# A nanobody against the DNA primase DnaG

We begin with a nanobody modelled against the DNA primase DnaG of Nanoarchaeum equitans. It sat with all three of its binding loops, the CDRs, on a patch formed mainly by the target's loops and helices.

The target sequence: MAKFAPVQYKYIIKAEFEIDGIVDREDIIGAIFGQTEGLLGMELDLRELQKQGKLGRIEVEYKRVGNKTIGTITIPTSLKAVETSLIAAAIETVDRVGPAKARFRVKEIVDVRSSKREYIRNRAKELFVQLLSKTAPDIEELRRELEEAYYSKQLIEYGEEKLPAGPLVEKSDEIILVEGRADVVNLVKHGILNVLGMNGINIPKSVVELSKRKKVTLFIDGDRGGELVLRNLLAAGADIDYVAVAPPGREVEELTNKEILKALKSKIPLEQYIKNLRISINNDENKEKYKELLSKVFDTKKAIVFDEQFNIIDEKPLEEIDKLPSAYGIAIDKILDNETYAKIKGKYQLILALDSNVNAQERVITLKDIQ

The starting nanobody: EVQLVESGGGVVQPGGSLRLSCAASGFSFSSYYLYWYRQAAGIERELIASISRGGETNYVDSVKGRFTISRDNSENTMYLQMNSLRAEDTGLYYCAAKSYTYDKNPQLYEYWGQGTLVTVSS

The predicted pose of the binder on its target:
């Protein structure tokens, strides 16, 4: 017997059944456990859930009508709505009790703790039983699909751009700003409801306006793309107060609850984040070489390619940049844009430019980075 | 070897009584639902009585109150006590045992006897 402390039940599954024969009560209960075993994986196995106190005792009421057994079952659960709905759907797959054919149908899932009408209505609409009875899937993949659909519907649209947002974005004095919709969904899933997303590299006017009246924490991926988002926000005039950064190499949309909370707790003032970026460049032993090469190309309308010792190999006007040979690096007298990057992509390991509008795969160092 | 063997059939006058037995060998009745079926000439075999593993019984209306099904798991035997017999009770009486497993290879196990003849004639 499991020694877990019982928890308060949240939902009650009520199902009807019709059995083509006279059967014992214990065989009705045995069929429910036996025919759902392994169907929902270990985490939602009914015997395991009952041992853990997350599933109550199955209560059965029935009567005999001719050679049939007709009745109802009641199953209390302390699980969340999604898991309760999966279990309810699995019960509808029970098609035998003892030697007799059987049909089970979930009539309702009752919210035990809520007397609030709107909460009960929302959960009743989410009877997933019909959808799950038609699916023979990887249960972990199905669980993710149901969670995505559920949390996506809790998002609101913000501003004229109809930006993805959590439901508390307008009511909160503090906003968490993320790059896109997938990031918003992940944060809302983990209980962060004052979140606002953007449309990638285009900075919405509504974001800039909101940043001037609320405290904003920018939550960015742990790579170079996150730095580009910050630069674009600042160029657009947004008032960013703090920066939170996902772990190195991780994206905000993929973070666990623990990683999200840790990153948000470790947020730093914008000024300090910018200072940390400048310190990283200042510790590069080749910084003076970058300055020298950029100074040589500045206001010349040319590009210069150089070797690993920073010796100049070739030099051409910017119009002929595609004619320069591959080398260790290139310095250009312009802002690195998509057109220019397309002509030099993959030819160099290091790009020195006046500024950058591109998330390049190569290392990019700009005049601002050297100061 | 798995077998069900009925016995106790015979010729009886209307209003008389017979007791049918069904004995199992090669398996135990204790995990099985047990049944009596009847087949009259020219008619499909019909279920007339059933008894669950826990002893719950059911009867078709035409025999209710006159027939009694019982089981003795220790003797691996099922019985049908037939009282107040009528001419329409004439037929071949079969026993059956059925069980369903829910494990990794779910399946219905069912065994049938060969039948025992009951004739009710004046």
């Amino acid at each position: 017997m499991a020694k877990f402390a019982p928890v308060q039940y949240k939902y009650i599954i009520k199902a009807e059944f019709e059995i083509d024969g006279i059967v014992d009560r214990e065989d009705i209960i045995g069929a429910i456990f036996g025919q759902t075993e392994g169907l929902l994986g270990m985490e939602l196995d009914l015997r395991e859930l009952q041992k853990q106190g997350k599933l109550g005792r199955i209560e059965v009421e029935y009567k005999r009508v001719g050679n049939k057994t007709i009745g109802t079952i009641t199953i209390p659960t302390s699980l969340k709505a999604v898991e309760t709905s999966l279990i309810a759907a699995a019960i509808e797959t029970v098609d035998r009790v003892g030697p007799a054919k059987a049909r089970f149908r979930v009539k309702e899932i009752v919210d035990v703790r809520s007397s609030k009408r709107e909460y009960i209505r929302n959960r009743a609409k989410e009877l997933f039983v019909q959808l799950l009875s038609k699916t023979a899937p990887d249960i972990e993949e199905l669980r993710r699909e149901l969670e995505e659909a559920y949390y996506s519907k809790q998002l609101i649209e913000y501003g004229e751009e109809k930006l993805p947002a959590g439901p508390l974005v307008e009511k909160s004095d503090e906003i968490i700003l993320v790059e896109g919709r997938a990031d918003v969904v992940n944060l809302v899933k983990h209980g962060i409801l004052n979140v606002l997303g953007m449309n990638g590299i285009n900075i919405p006017k509504s974001v800039v306006e909101l940043s001037k009246r609320k405290k904003v924490t920018l939550f960015i991926d742990g790579d170079r793309g996150g730095e580009l988002v910050l630069r674009n926000l600042l160029a657009a005039g947004a008032d960013i107060d703090y920066v939170a950064v996902a772990p190195p190499g991780r994206e905000v949309e993929e973070l666990t609850n623990k990683e999200i909370l840790k990153a948000l707790k470790s947020k730093i003032p914008l000024e300090q984040y910018i200072k940390n970026l400048r310190i990283s460049i200042n510790n590069d032993e080749n910084k003076e070489k970058y300055k020298e090469l950029l100074s040589k190309v500045f206001d010349t309308k040319k590009a210069i390619v150089f070797d690993e010792q920073f010796n100049i190999i070739d030099e051409k006007p910017l119009e002929e940049i595609d004619k320069l040979p591959s080398a260790y690096g290139i310095a250009i007298d312009k802002i690195l844009d998509n057109e220019t990057y397309a002509k030099i992509k993959g030819k160099y390991q290091l790009i020195l430019a006046l500024d950058s509008n591109v998330n390049a795969q190569e290392r990019v160092i700009t005049l601002k980075d050297i100061q | 070897e798995v077998q069900l063997v009925e016995s106790g059939g015979g010729v009886v006058q209307p209003g008389g009584s017979l007791r049918l037995s069904c004995a199992a060998s090669g398996f135990s009745f204790s995990s099985y639902y047990l049944y009596w079926y009847r087949q009259a000439a020219g008619i499909e075999r019909e279920l007339i009585a059933s008894i669950s593993r826990g002893g719950e019984t059911n009867y078709v209306d035409s025999v209710k109150g006159r027939f009694t099904i019982s089981r003795d798991n220790s003797e691996n035997t099922m019985y049908l006590q037939m009282n107040s017999l009528r001419a329409e009770d004439t037929g071949l009486y079969y026993c059956a045992a059925k069980s369903y497993t829910y494990d990794k290879n779910p399946q219905l196990y069912e065994y049938w006897g060969q039948g025992t003849l009951v004739t009710v004639s004046s």

Numbering runs sequentially along each chain and follows no antibody scheme. Every structure and binding effect here was computed, so none should be taken as an experimental result.

In CDR1, binder Y33 lay against target V23, D27 and P99, with hydrogen bonds to D27 and the backbone of D24. In CDR2, S52 and the backbones of R53 and G54 hydrogen-bonded to target D24. Binder R53 and E56 made salt bridges with target D27 and R64, respectively, while binder N58 touched target I22 and hydrogen-bonded to N67.

In CDR3, K98 and L108 rested on target P99, and Y100 on target R96 and G98. Binder Y102 covered target A31, G34 and Q35 and hydrogen-bonded to the backbone of G98. Each trial added mutations to the best design so far, beginning with this one.

Trial 1. S50Y + D103G ranked worse than the start. Binder S50 had only grazed target I22, whereas the tyrosine pressed against it and hydrogen-bonded to its backbone. Binder D103 had no stable partner, and the glycine just brushed target G34. The pose also shifted, but these local contacts did not explain the loss. The starting design stayed.

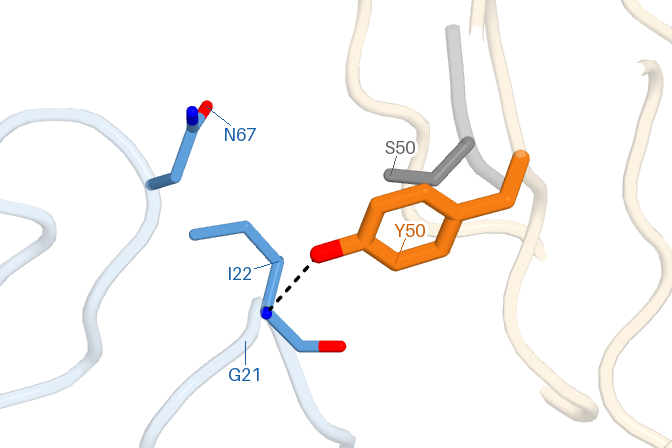
Binder S50Y beside target G21, I22 and N67, with the old side chain in gray, the new one in orange and target residues in blue. Each close-up shows one of several predicted models, with close polar atoms joined by dashes; the text follows the consensus of the predictions, so the two can differ.

Trial 2. Y35F + Y100D was predicted to diminish binding sharply and was dropped. Binder Y35 had lightly touched target P99, and binder Y100 had lain across R96 and G98. The mutant could not be placed reliably on the target. Trading a broad ring for a short carboxylate may have removed important packing, though the hydroxyl lost at position 35 could also have mattered.

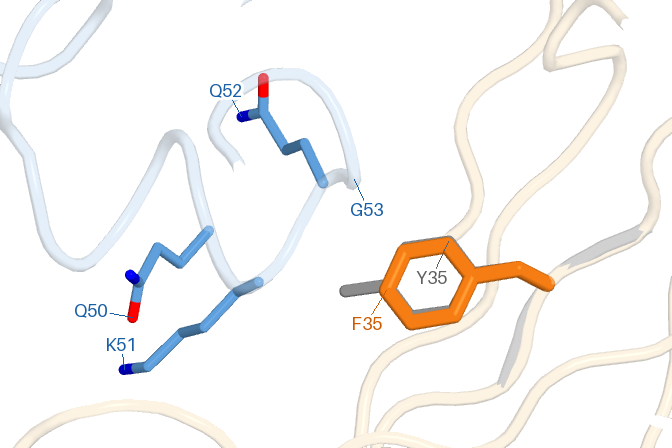
Binder Y35F with target Q50, K51, Q52 and G53, the old binder overlaid on the new pose.

Trial 3. G54S + D103G ranked slightly better. Binder S54 kept the backbone hydrogen bond to target D24 and added one from its hydroxyl, a natural partner for a carboxylate. Binder G103 again skimmed target G34. The extra bond was a plausible source of the gain, although the two mutations were not separated. Both were carried forward.

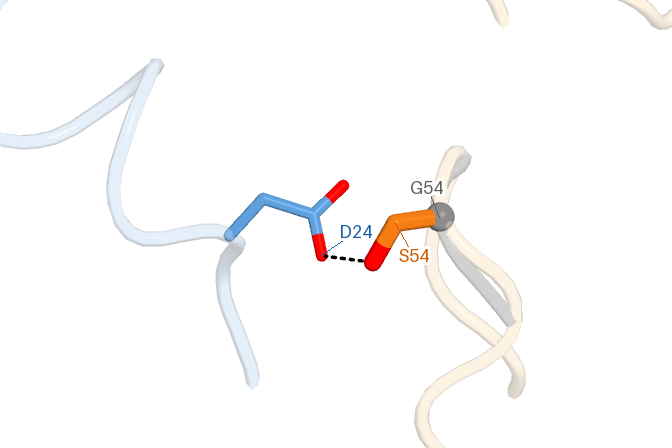
Binder G54S beside target D24, with the old binder superimposed on the new pose.

Trial 4. S28T + L34M + S52T + N58Y + K104D was predicted to boost binding. Binder T52 preserved the serine's hydrogen bond to target D24 and, with its extra methyl group, fitted against I22, V23 and D24. Binder Y58 gave up the asparagine's hydrogen bond to target N67 but spread over I22, G66 and N67. Positions 28, 34 and 104 had no lasting contact before or after. Fuller packing around target I22 seemed the likeliest explanation, though no single mutation could be credited. All five entered the best design so far.

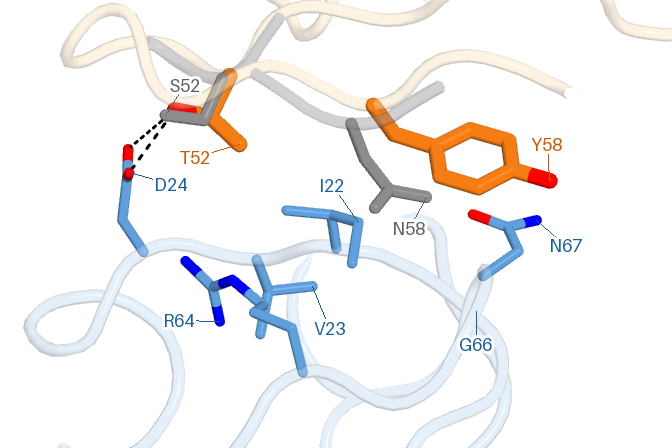
Binder N58Y and S52T with target I22, V23, D24, R64, G66 and N67.

Trial 5. K98M + D104K left the ranking about the same. Binder M98 leaned on target P99 as the lysine had, suggesting that this contact needed no charge, and position 104 stayed free of the target. Elsewhere, binder E56 and the backbone of T57 gained contacts with target R64, but E56 also neared the like charge of target D24. Neither mutation was kept.

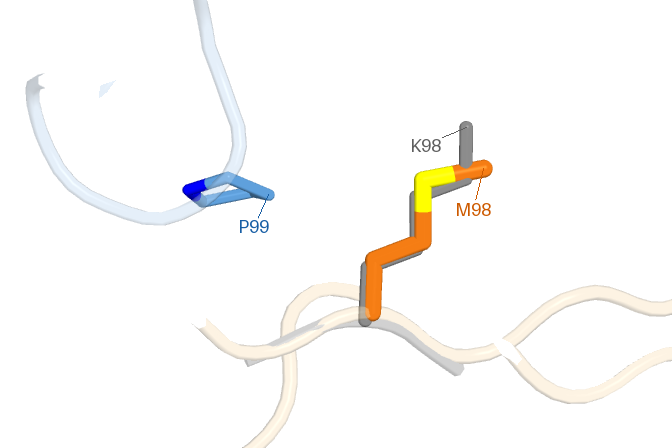
Binder K98M next to target P99.

Trial 6. M34L + S50Y + D104K ranked about level with the best design so far and was set aside. Binder S50 had no regular partner in this background, while the tyrosine met target I22 and N67, hydrogen-bonding to N67 and the I22 backbone. Positions 34 and 104 remained out of contact. So tyrosine at position 50 had now twice added contacts without the design improving.

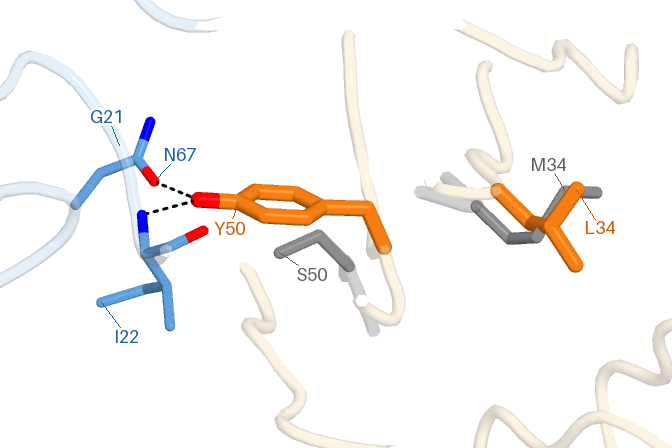
Binder S50Y and M34L, shown with target G21, I22 and N67.

Trial 7. With M34L + S50M + D104K, predicted binding was essentially unchanged. Methionine gave binder position 50 a nonpolar contact with target I22 that serine lacked, and the other two positions still made none. A flexible chain thus fared much like the ring, perhaps because binder T52 and Y58 already covered I22. These mutations were not retained.

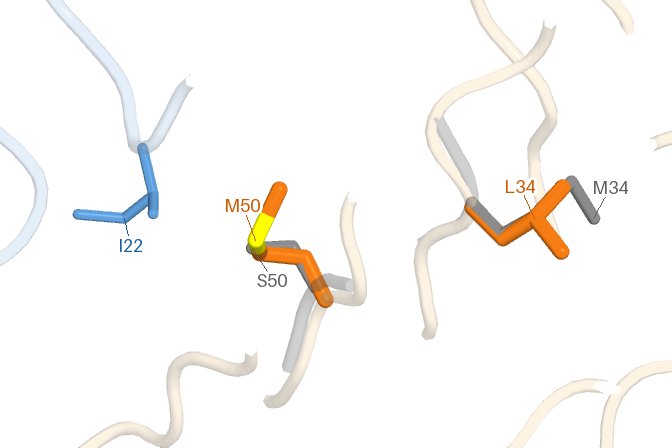
Binder S50M and M34L, shown with target I22.

Trial 8. T101L + Y102S + D104F was predicted to diminish binding. Binder S102 hydrogen-bonded to target Q35 and touched R96 and G98, but lost the tyrosine's cover of A31, G34 and Q35 and its bond to the G98 backbone. Binder Y100 let go of target R96 and G98, and binder L108 left P99. Previously unengaged positions found partners, with binder L101, F104 and T28 reaching target Y151, N257 and Y150, respectively, while binder R53 approached the like charge of target R143. The new contacts apparently could not replace the original CDR3 grip, and the set was discarded.

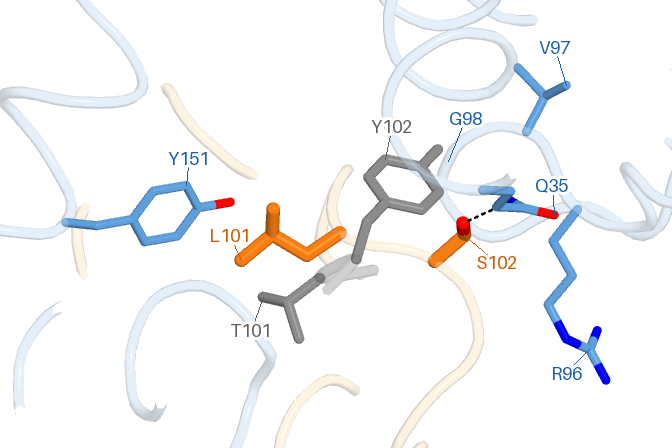
Binder Y102S and T101L with target Q35, R96, V97, G98 and Y151, the old binder overlaid on the new pose.

Trial 9. G55D + D104K made no appreciable difference to the ranking. Neither binder position engaged the target before or after, which fitted that outcome. The design from trial 4 stayed in place.

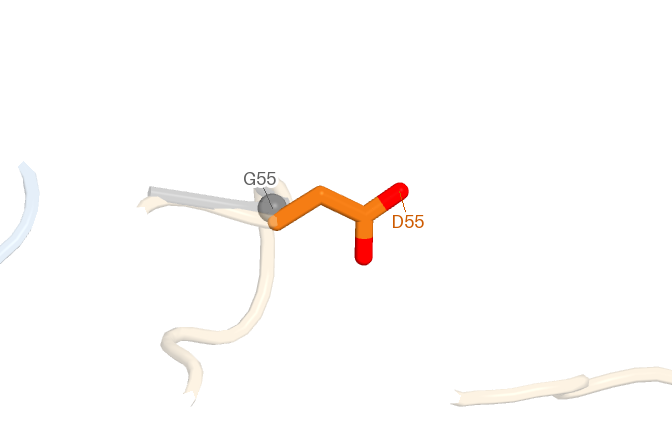
Binder G55D, with no target residue near enough to draw.

Trial 10. G55D + E56Q + T101R + D104K + L108E was predicted to boost binding slightly. Binder L108 had rested on target P99, whereas E108 lay along target R96 and formed a salt bridge with it. Binder Y102 also gained contact with R96. Binder Q56 gave up the glutamate's salt bridge to target R64 and only grazed I22 and D24, while positions 55, 101 and 104 had no stable partners. Since G55D + D104K had been neutral, the gain probably involved the other mutations, possibly through the new charge pair. All five were carried forward.

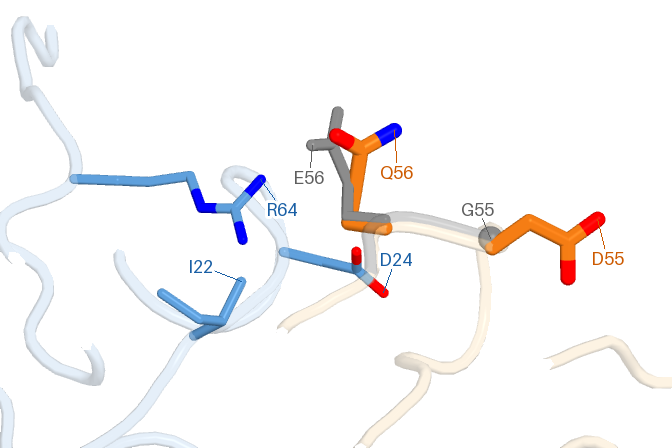
Binder E56Q and G55D with target I22, D24 and R64.

Trial 11. G103H, on its own, ranked worse. The glycine had brushed target G34, but the histidine found no lasting partner. Binder Y102 came off target A31 and G34, and binder Y100 moved from target R96 to D27. A new salt bridge from binder R53 to target E26 and a hydrogen bond from binder Q56 to target D24 evidently did not compensate. Glycine's small size or backbone freedom may have helped seat the nearby tyrosines, and it stayed.

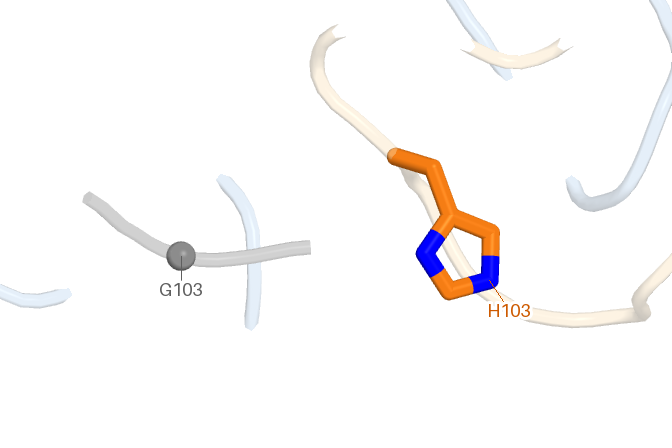
Binder G103H, with the old binder superimposed on the new pose and no target residue within drawing range.

Trial 12. D55G + K104R + E110D was predicted to diminish binding. Unlike the lysine, binder R104 reached the target, touching Q35 and L39 and hydrogen-bonding to the E37 backbone. Positions 55 and 110 remained unengaged. Much as in trial 11, binder Y100 traded target R96 for D27, binder Y102 lost A31 and G34, and binder R53 paired with E26. The repeated pattern suggested that displacing these tyrosines was costly. The mutations were dropped.

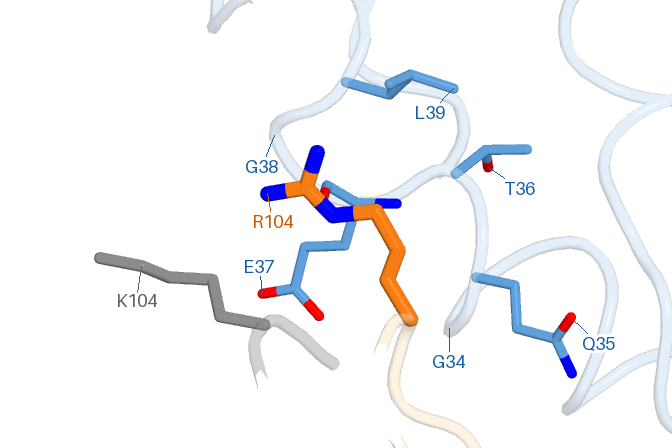
Binder K104R with target G34 through L39, the old binder overlaid on the new pose.

Trial 13. S31D + N105S + E110D ranked about the same as the best design so far. None of these binder positions held the target in either form. Binder E108 lost its packing against target R96 but kept the salt bridge, with little apparent effect. Nothing was carried forward.

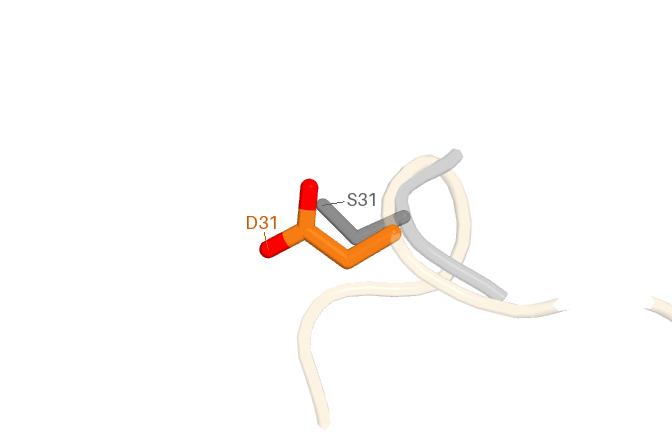
Binder S31D, with no target residue close enough to show.

Trial 14. For D55G + Q107S, predicted binding held roughly steady. Both binder positions lacked stable target contacts before and after, consistent with their tolerating these changes. The trial 10 design remained.

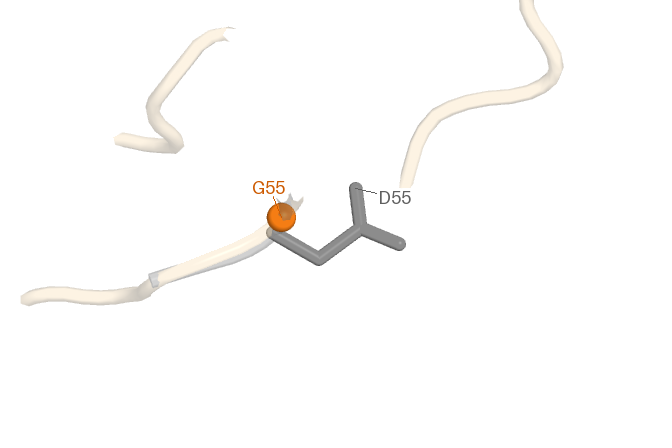
Binder D55G, with no target residue in drawing range.

Trial 15. Y100Q ranked far worse and was rejected. Binder Y100 had lain against target R96, and with glutamine there, no dependable pose emerged. This single mutation isolated the tyrosine's importance, as trial 2 could not. Its flat ring probably offered the arginine a surface, or the loop a support, that a smaller polar side chain could not supply.

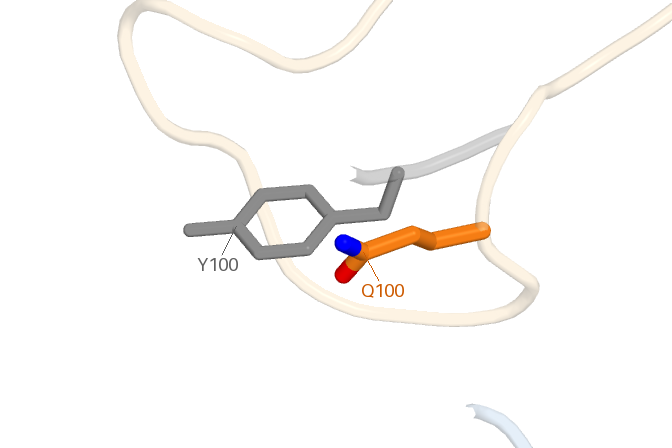
Binder Y100Q, with the old binder overlaid on the new pose and no target residue near enough to draw.

The best design overall came from trial 10. It ranked far better than the start, had a confidently predicted interface, and carried S28T + L34M + S52T + G54S + G55D + E56Q + N58Y + T101R + D103G + L108E, with position 104 back at its original lysine.

The final nanobody: EVQLVESGGGVVQPGGSLRLSCAASGFTFSSYYMYWYRQAAGIERELIASITRSDQTYYVDSVKGRFTISRDNSENTMYLQMNSLRAEDTGLYYCAAKSYRYGKNPQEYEYWGQGTLVTVSS

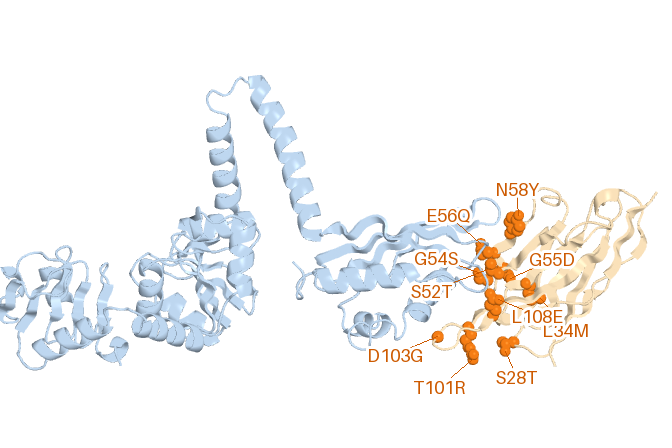
The whole final complex, with the target in pale blue, the binder in pale orange and side chains that differ from the start as orange spheres.

So what did this target want from a binder? In CDR2, the predictions favored designs with small hydroxyl side chains, T52 and S54, around target D24, and an aromatic Y58 over target I22, G66 and N67, though each arrived with other mutations. Binder Y33 and R53 held target D24 and D27 in both the starting and final models, but no alternatives were tried.

In CDR3, the predictions most clearly favored tyrosine at position 100, against target R96. The best design also had Y102 across the target helix at A31, G34 and Q35, a compact glycine at 103, an acidic E108 paired with target R96, and a long side chain at 98 on target P99. The predictions argued against swapping either of those tyrosines for a smaller polar residue, and against changes at 103 or 104 that displaced them. Extra contacts alone, such as those from a larger side chain at binder position 50, were not enough to improve predicted binding.